The starting design is an antibody Fv that sits with both chains against a bacterial SMI1/KNR4 family protein. All structures and binding effects here are estimates from modeling, untested by experiment.

Target: MIPTYWRNFITVNDIIGCDFEVSEEDDLSQLGADMRIMSIEQCISEATECYPGIVALKEGYVPVAMCLAGSGDYYYIKTTEGENGSLYRVYHDAVDGNHIASSGIEKVLNRYVSLL

Starting Fv, numbered sequentially along each chain: VH: EVKLEESGGGLVQPGGSMKLSCAASGFILSQFFMDWVRQSPEKGLEWVAEIQNKPHGYATNYAESVKGRFTISRDDSRSVVYLQMNNLKPEDTGIYYCTGDYLKYWGQGTTLTVSS VL: DIVLTQSPASLAVSLGQRATISCRASESFGKDDLGSLNWFQQKAGQPPKFLIYAASKLGSGVPARFSGSGSGTDFSLIIHPVEEDDTAVYFCQQSLKLPRTFGGGTKLEIK

Co-folded model of the target and the binder:
């Protein structure tokens, strides 16, 4: 469920547990983002044992970074987009039961590799 | 439908103890962080405590005004959150709300009165 | 602790008009995630109800006449047009840093 291309990205670049900031200017949603890259074990736990990761997984989104602000709005990749895929923010507040509204998923970076 | 139902409030003398319960239904409690928030005419809405879920080590956080006196806990198998309150003071008087998902869901509240 | 100061403490607005409620934070949200600034509505005898998240995004089922804006330290909740059902106390709330904190509330009355 956590794609091999993401596993390779975080391992090769040695970024597990590292903090990243995307400025308001560079964040496509214009909010700014402060995140910490999760280990594979943390990604799996968030996707299978935590809300809203469980719901997002049904839509093909897997959590990959925790939010360092206290909002609980973690950062995700969409697995169908592959290694050239975007980085997303998923708003836990926009999750309605077993469904996540499209307005609750916002693109932060066109390509997640731009974190580097 | 998410439902949170608090119980255990009442009248208690200063220095006394009380244990609040929050019964959760309509969702799987173990997927969520849970909080207690209280409300009084004098201090308004005041965050009291947070307990995280199992993937996050059941970590707890407390408002400074209650640290050392209050203990938040959870029993995910019974879908219940607790707040043990010791050495109660008149300023602890208020309505205590059980909340979930970063204060998105709220119960109806239970009233605590600390008075001699 | 991040202090949220709301103004005014109360206001009375004619049916169909605009109500504007301000919230000022003691620390800037400019370089932090704005997703931590929320608004709640509380009607008499009820718990607070989730209304706005991320400063400007509407909660599920919230009417489009509610809107939120702001950044840095200054945030606003706007209700336009105001309806009878909007009589309530409105709170801003932050989760940027622990402890989570609330504004003092703004009571809205409909004339």
């Amino acid at each position: 469920m956590i794609p091999t291309y993401w596993r390779n990205f975080i391992t090769v670049n040695d970024i597990i547990g590292c903090d990243f900031e995307v400025s308001e200017e560079d964040d496509l949603s214009q909010l700014g983002a402060d995140m910490r890259i999760m280990s594979i074990e943390q990604c799996i736990s968030e996707a299978t044992e935590c809300y809203p990761g469980i719901v997002a997984l049904k839509e093909g989104y897997v959590p990959v970074a925790m939010c360092l602000a206290g909002s609980g709005d973690y950062y995700y990749i969409k697995t169908t987009e592959g290694e050239n895929g975007s980085l997303y923010r998923v708003y836990h507040d926009a999750v309605d039961g077993n469904h996540i509204a499209s307005s609750g998923i916002e693109k932060v970076l066109n390509r997640y590799v731009s974190l580097l | 439908e998410v439902k949170l139902e608090e119980s255990g409030g009442g009248l208690v003398q200063p220095g006394g103890s009380m244990k609040l319960s929050c019964a959760a239904s309509g969702f799987i409690l173990s997927q969520f962080f849970m909080d207690w928030v209280r409300q009084s005419p004098e201090k308004g809405l005041e965050w009291v405590a947070e307990i995280q879920n199992k993937p996050h080590g059941y970590a707890t956080n407390y408002a400074e005004s209650v640290k050392g006196r209050f203990t938040i806990s959870r029993d995910d198998s019974r879908s219940v959150v607790y707040l043990q309150m010791n050495n109660l003071k008149p300023e602890d008087t208020g309505i205590y709300y059980c909340t979930g998902d970063y204060l998105k869901y709220w119960g109806q509240g239970t009233t605590l009165t600390v008075s001699s | 602790d991040i202090v949220l100061t709301q103004s005014p403490a109360s206001l009375a607005v004619s049916l169909g008009q605009r109500a504007t409620i301000s919230c000022r934070a003691s620390e800037s949200f400019g370089k932090d995630d704005l997703g931590s600034l929320n608004w709640f509505q509380q009607k008499a005898g009820q718990p607070p109800k989730f209304l706005i998240y991320a400063a400007s995004k509407l909660g599920s089922g919230v009417p489009a006449r509610f809107s939120g804006s702001g950044s840095g330290t200054d945030f606003s909740l706007i209700i336009h047009p105001v309806e009878e059902d909007d009589t309530a106390v409105y709170f801003c709330q932050q989760s940027l840093k622990l402890p989570r904190t609330f504004g003092g509330g703004t009571k809205l009355e409909i004339k």

Heavy-chain CDR-H1 and CDR-H2 cover the target's S45–I54 stretch, while CDR-H3 reaches target S71 and H92–V95. The light chain meets target Y91, D93 and E106, with CDR-L1 beside target L31 and D34. Each mutant is built on the best design so far, called the template.

## Mutant 1

Bearing heavy-chain Y102→L / light-chain K57→Y, the binder is predicted to bind far less strongly. In the template, heavy-chain Y102 rests on target S71, G72 and H92, while light-chain K57 lies against target Y91 and forms a salt bridge with E106. The mutant has no reliable pose. Tyrosine cannot replace that charge pair, a plausible but unisolated cause.

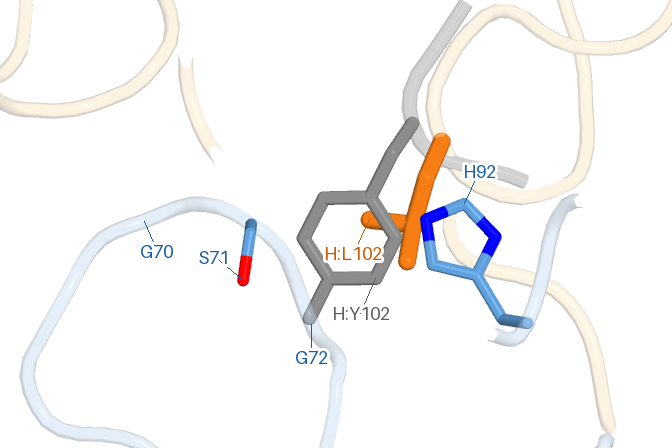
Heavy-chain Y102→L, overlaid on the template's pose near target S71, G72 and H92, with the old side chain gray, the new one orange and target residues blue. These views use one predicted model apiece and draw its polar contacts as dashes; the description keeps to bonds found in a majority of the models.

## Mutant 2

Judged against the template, light-chain D32→K / L34→I has a firmer predicted hold. Light-chain D32 sat near the like-charged target D34. Lysine forms a salt bridge there, packs against target G32 and makes a backbone hydrogen bond with target L31. Isoleucine keeps leucine's contact with that same L31, so turning repulsion into attraction looks the likelier explanation, though the swaps come together. Both enter the template.

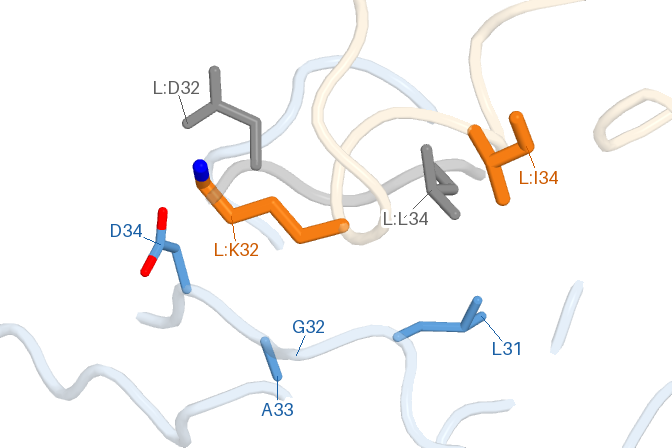
Light-chain D32→K / L34→I beside target L31, G32 and D34.

## Mutant 3

Heavy-chain F32→I / light-chain Y53→F hurts predicted binding. Isoleucine still touches target Y51, and the new phenylalanine still covers target Y91, D93 and A94. The contacts don't explain the drop, though the heavy chain gives up an aromatic ring and the light chain a hydroxyl. The template stays.

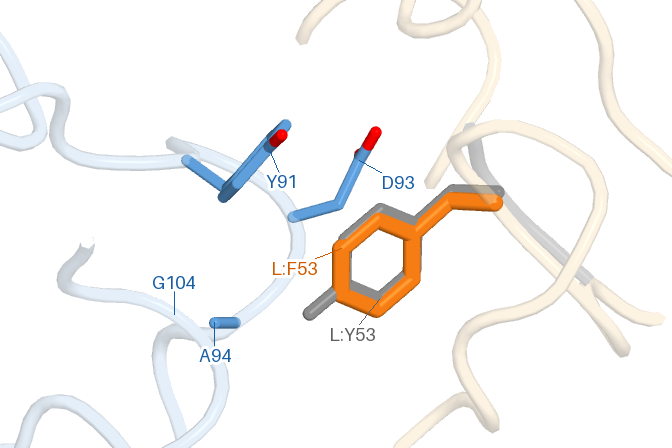
Light-chain Y53→F against target Y91, D93 and A94.

## Mutant 4

Next is light-chain G35→K / S95→Q, which is expected to bind more weakly than the template. The glycine only grazed target S71 and D73, whereas lysine reaches target R89 and Y91. Glutamine, like the serine before it, stays marginal near target G70. Placing lysine beside arginine may be costly, and light-chain K57 also loses its hydrogen bond to the target S103 backbone. Neither swap is kept.

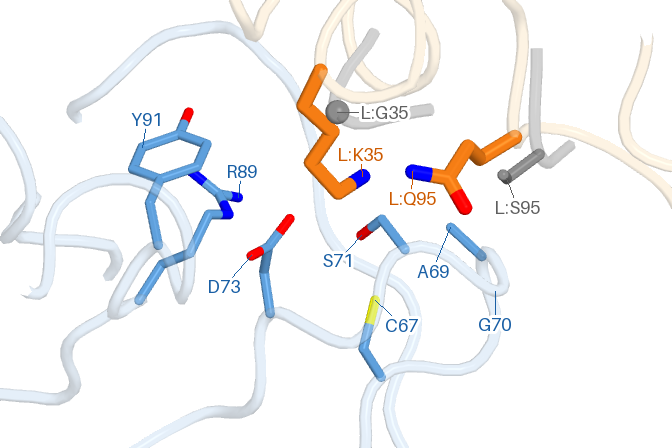
Light-chain G35→K / S95→Q near target G70, S71, R89 and Y91.

## Mutant 5

With heavy-chain F32→L / light-chain S60→E, the binder is modeled to bind less strongly. Leucine preserves the contact with target Y51. Light-chain S60 hydrogen-bonded to target D96, and glutamate puts a negative charge beside that acid instead. Repulsion probably contributes, although the lost phenylalanine ring may too. The template is unchanged.

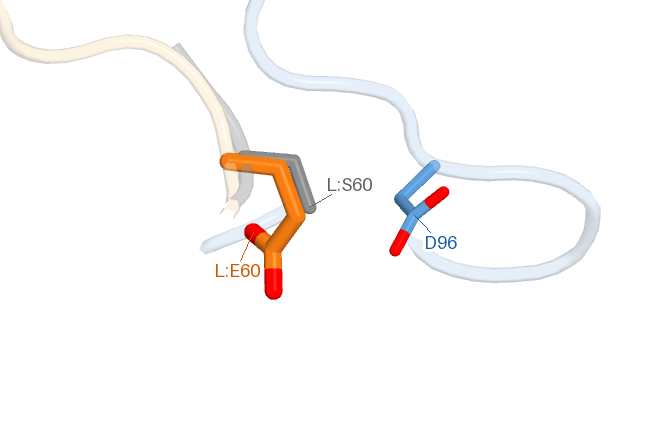
Light-chain S60→E beside target D96.

## Mutant 6

Against the template, the predicted grip of heavy-chain Q31→Y / Y102→P is firmer. The new tyrosine keeps glutamine's contacts with target E49, C50, Y51 and I54, including the backbone hydrogen bond to Y51. Its ring may cover this largely hydrophobic patch better.

Proline gives up the old tyrosine's packing on target S71 and G72 and only brushes H92, but it could stiffen CDR-H3. Elsewhere, heavy-chain D101 loses its hydrogen bond to target H92, light-chain K31 gains a salt bridge with target E24, and light-chain S36 bonds to the target S71 backbone. Both swaps carry forward, with the credit undivided.

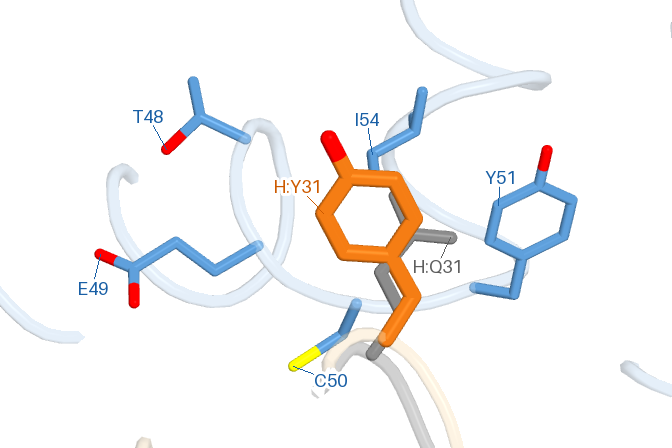
Heavy-chain Q31→Y against target E49, C50, Y51 and I54.

## Mutant 7

Heavy-chain Y31→H / light-chain G35→S hurts computed binding badly. Histidine loses tyrosine's contact with target C50 and the backbone bond to Y51, and light-chain K31 loses its salt bridge with target E24. Serine adds a hydrogen bond to target S71, which glycine barely reached, but apparently cannot compensate. Both swaps are dropped.

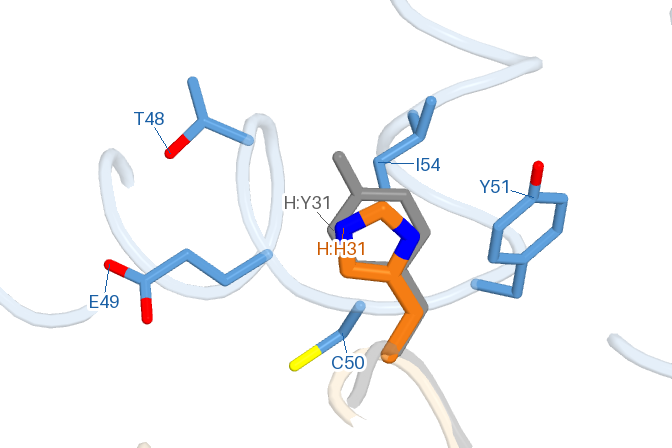
Heavy-chain Y31→H near target E49, C50, Y51 and I54.

## Mutant 8

Heavy-chain Y31→L / K104→L gives a binder predicted to be weaker than the template. Leucine at 31 retains tyrosine's contacts. Heavy-chain K104, however, hydrogen-bonded to the backbone of target D93 and V95, and its replacement makes no lasting contact. Leucine's side chain cannot donate to backbone carbonyls, so position 104 is the stronger suspect. The template holds.

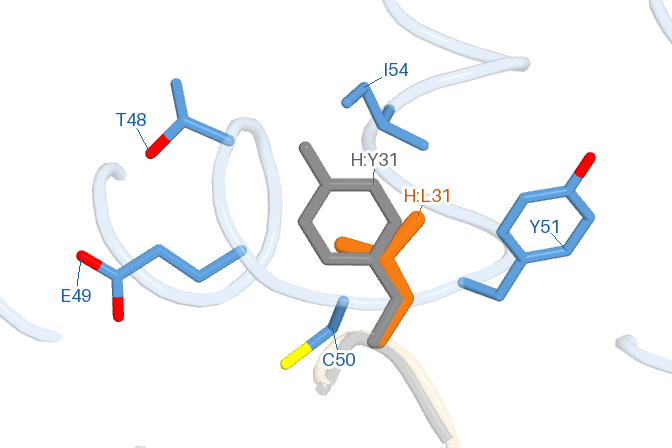
Heavy-chain Y31→L against target E49, C50, Y51 and I54.

## Mutant 9

Carrying light-chain Y53→H / S60→N, the binder is expected to bind much less strongly. Histidine gains a hydrogen bond to target D93 but loses tyrosine's contact with A94. Asparagine bonds to the target V95 backbone instead of D96. Heavy-chain K104 loses its own bond to V95, light-chain F50 leaves target D93, and the salt bridge to target E24 goes. The new polar contacts seem a poor trade, and neither swap is retained.

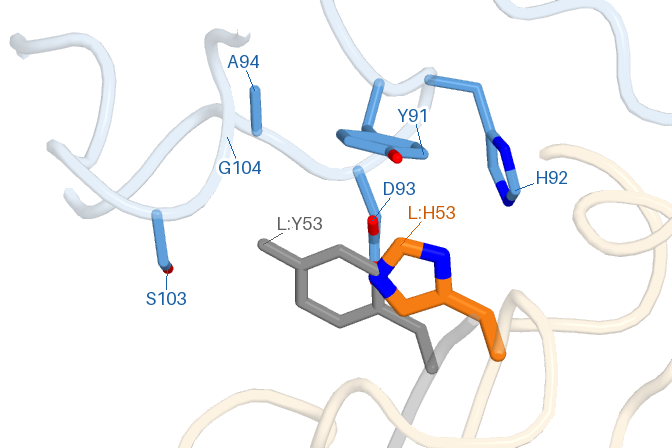
Light-chain Y53→H near target Y91, D93 and A94.

## Mutant 10

Compared with the template, light-chain Y53→W / S60→R has a looser modeled hold. Tryptophan covers the same target residues as tyrosine, and arginine replaces serine's hydrogen bond with a salt bridge to target D96. Those contacts look favorable and don't explain the result, though light-chain I34 does lose its packing against target L31. The template stays.

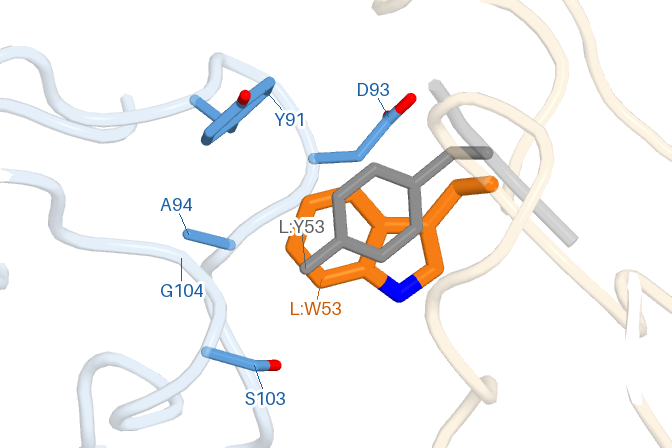
Light-chain Y53→W against target Y91, D93 and A94.

## Mutant 11

Heavy-chain P102→G / light-chain L37→I lowers predicted binding. Glycine, like proline, only skims target H92, and light-chain position 37 has no stable target contact either way. The cause may be indirect, such as a floppier CDR-H3 or altered support for CDR-L1. Neither swap carries forward.

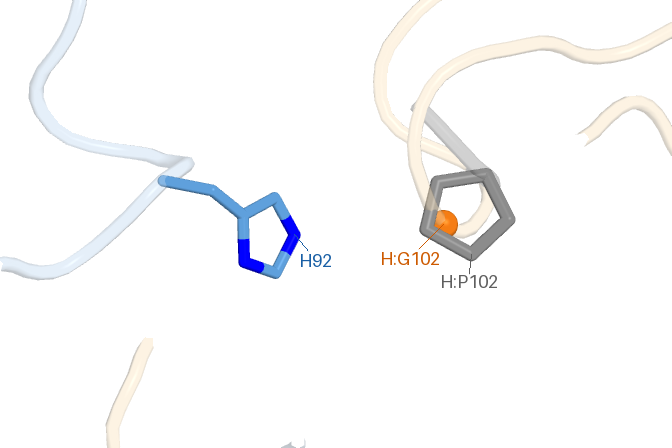
Heavy-chain P102→G near target H92.

## Mutant 12

Heavy-chain Y31→Q / light-chain K32→D restores two starting residues, and this binder is computed to bind far more weakly than the template. Glutamine keeps the backbone bond to target Y51 but loses C50. Aspartate gives up lysine's contacts with target G32 and D34, instead touching A69 and pairing with R89. This suggests that at least one of the two earlier swaps matters in its own right, and the template keeps both.

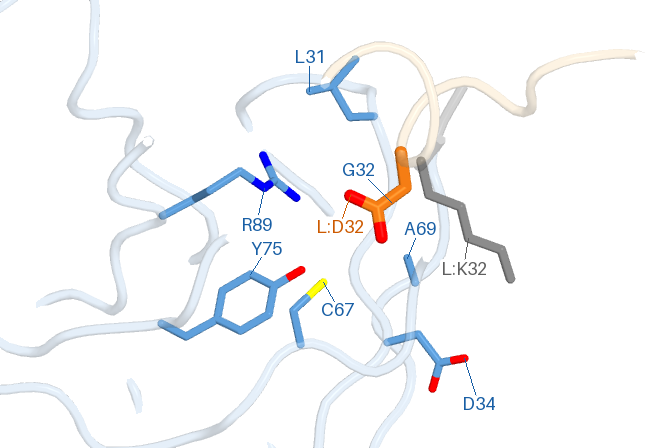
Light-chain K32→D among target L31, D34, A69 and R89.

## Mutant 13

With heavy-chain Y31→N / P55→M, the binder is predicted to bind much less strongly. Both original residues pack against target E49 and C50, and the mutant's pose is too uncertain to read. Shrinking the tyrosine while removing proline's constraint on CDR-H2 may undermine this shared patch. Both swaps are discarded.

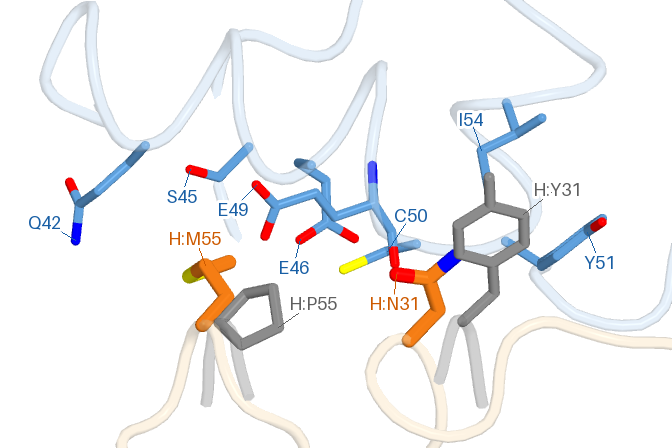
Heavy-chain Y31→N / P55→M near target E49, C50, Y51 and I54.

## Mutant 14

Relative to the template, heavy-chain N53→K / light-chain Y53→S has a far looser predicted hold. The asparagine only grazed target E49 and C50, while the tyrosine covered target Y91, D93 and A94. No dependable pose emerges. Serine is probably too small for that surface, though the lysine may also interfere. The template is unchanged.

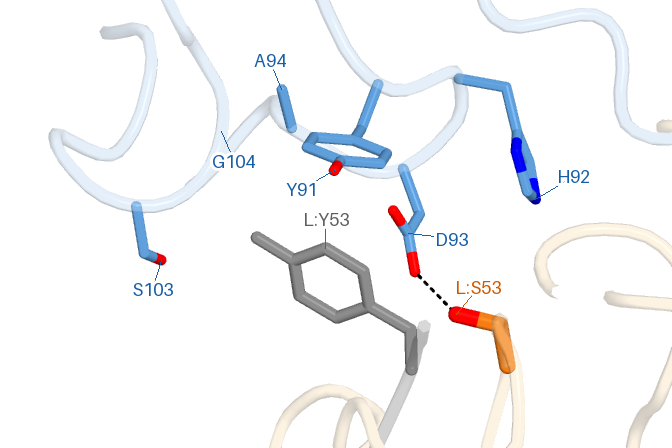
Light-chain Y53→S near target Y91, D93 and A94.

## Mutant 15

Heavy-chain F32→P / light-chain K31→I sharply reduces modeled binding and leaves the pose unresolved. The phenylalanine packed against target Y51, and the lysine touched target L31 and paired with E24. Proline could distort CDR-H1, and isoleucine cannot form the salt bridge, so either might be responsible. Neither is kept.

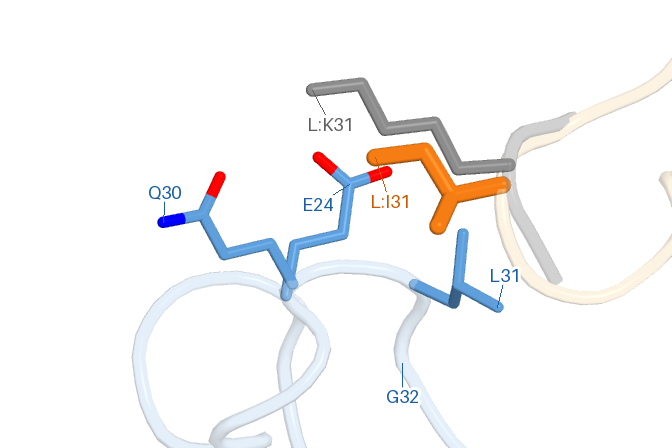
Light-chain K31→I, overlaid on the template's pose near target E24 and L31.

## What the predictions favor

The best design is mutant 6, combining heavy-chain Q31→Y / Y102→P with light-chain D32→K / L34→I. It has a confidently modeled interface and is predicted to bind far better than the start.

Final Fv: VH: EVKLEESGGGLVQPGGSMKLSCAASGFILSYFFMDWVRQSPEKGLEWVAEIQNKPHGYATNYAESVKGRFTISRDDSRSVVYLQMNNLKPEDTGIYYCTGDPLKYWGQGTTLTVSS VL: DIVLTQSPASLAVSLGQRATISCRASESFGKKDIGSLNWFQQKAGQPPKFLIYAASKLGSGVPARFSGSGSGTDFSLIIHPVEEDDTAVYFCQQSLKLPRTFGGGTKLEIK

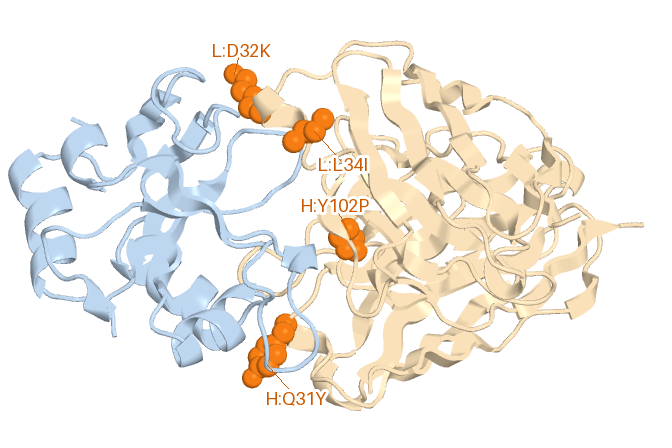
The final complex, with the target pale blue, the binder pale orange and side chains that differ from the start as orange spheres.

Because swaps came in pairs, single-position preferences are inferences. On the target's E49–I54 patch, the predictions favor aromatic residues at heavy-chain 31 and 32, with heavy-chain P55 alongside and H56 bonding to target E46. Around target Y91–D96, they favor tyrosine at light-chain 53, a small hydrogen-bonding serine at light-chain 60, and lysine at heavy-chain 104 to reach the backbone. Lysines at light-chain 31, 32 and 57 complement target E24, D34 and E106, respectively. Proline is favored at heavy-chain 102 despite making little contact.

The predictions argue against acids facing target D34 or D96, lysine beside target R89, and shrinking the aromatic residues. They also warn against counting on an added hydrogen bond or salt bridge, since several mutants gain one and still have weaker predicted binding.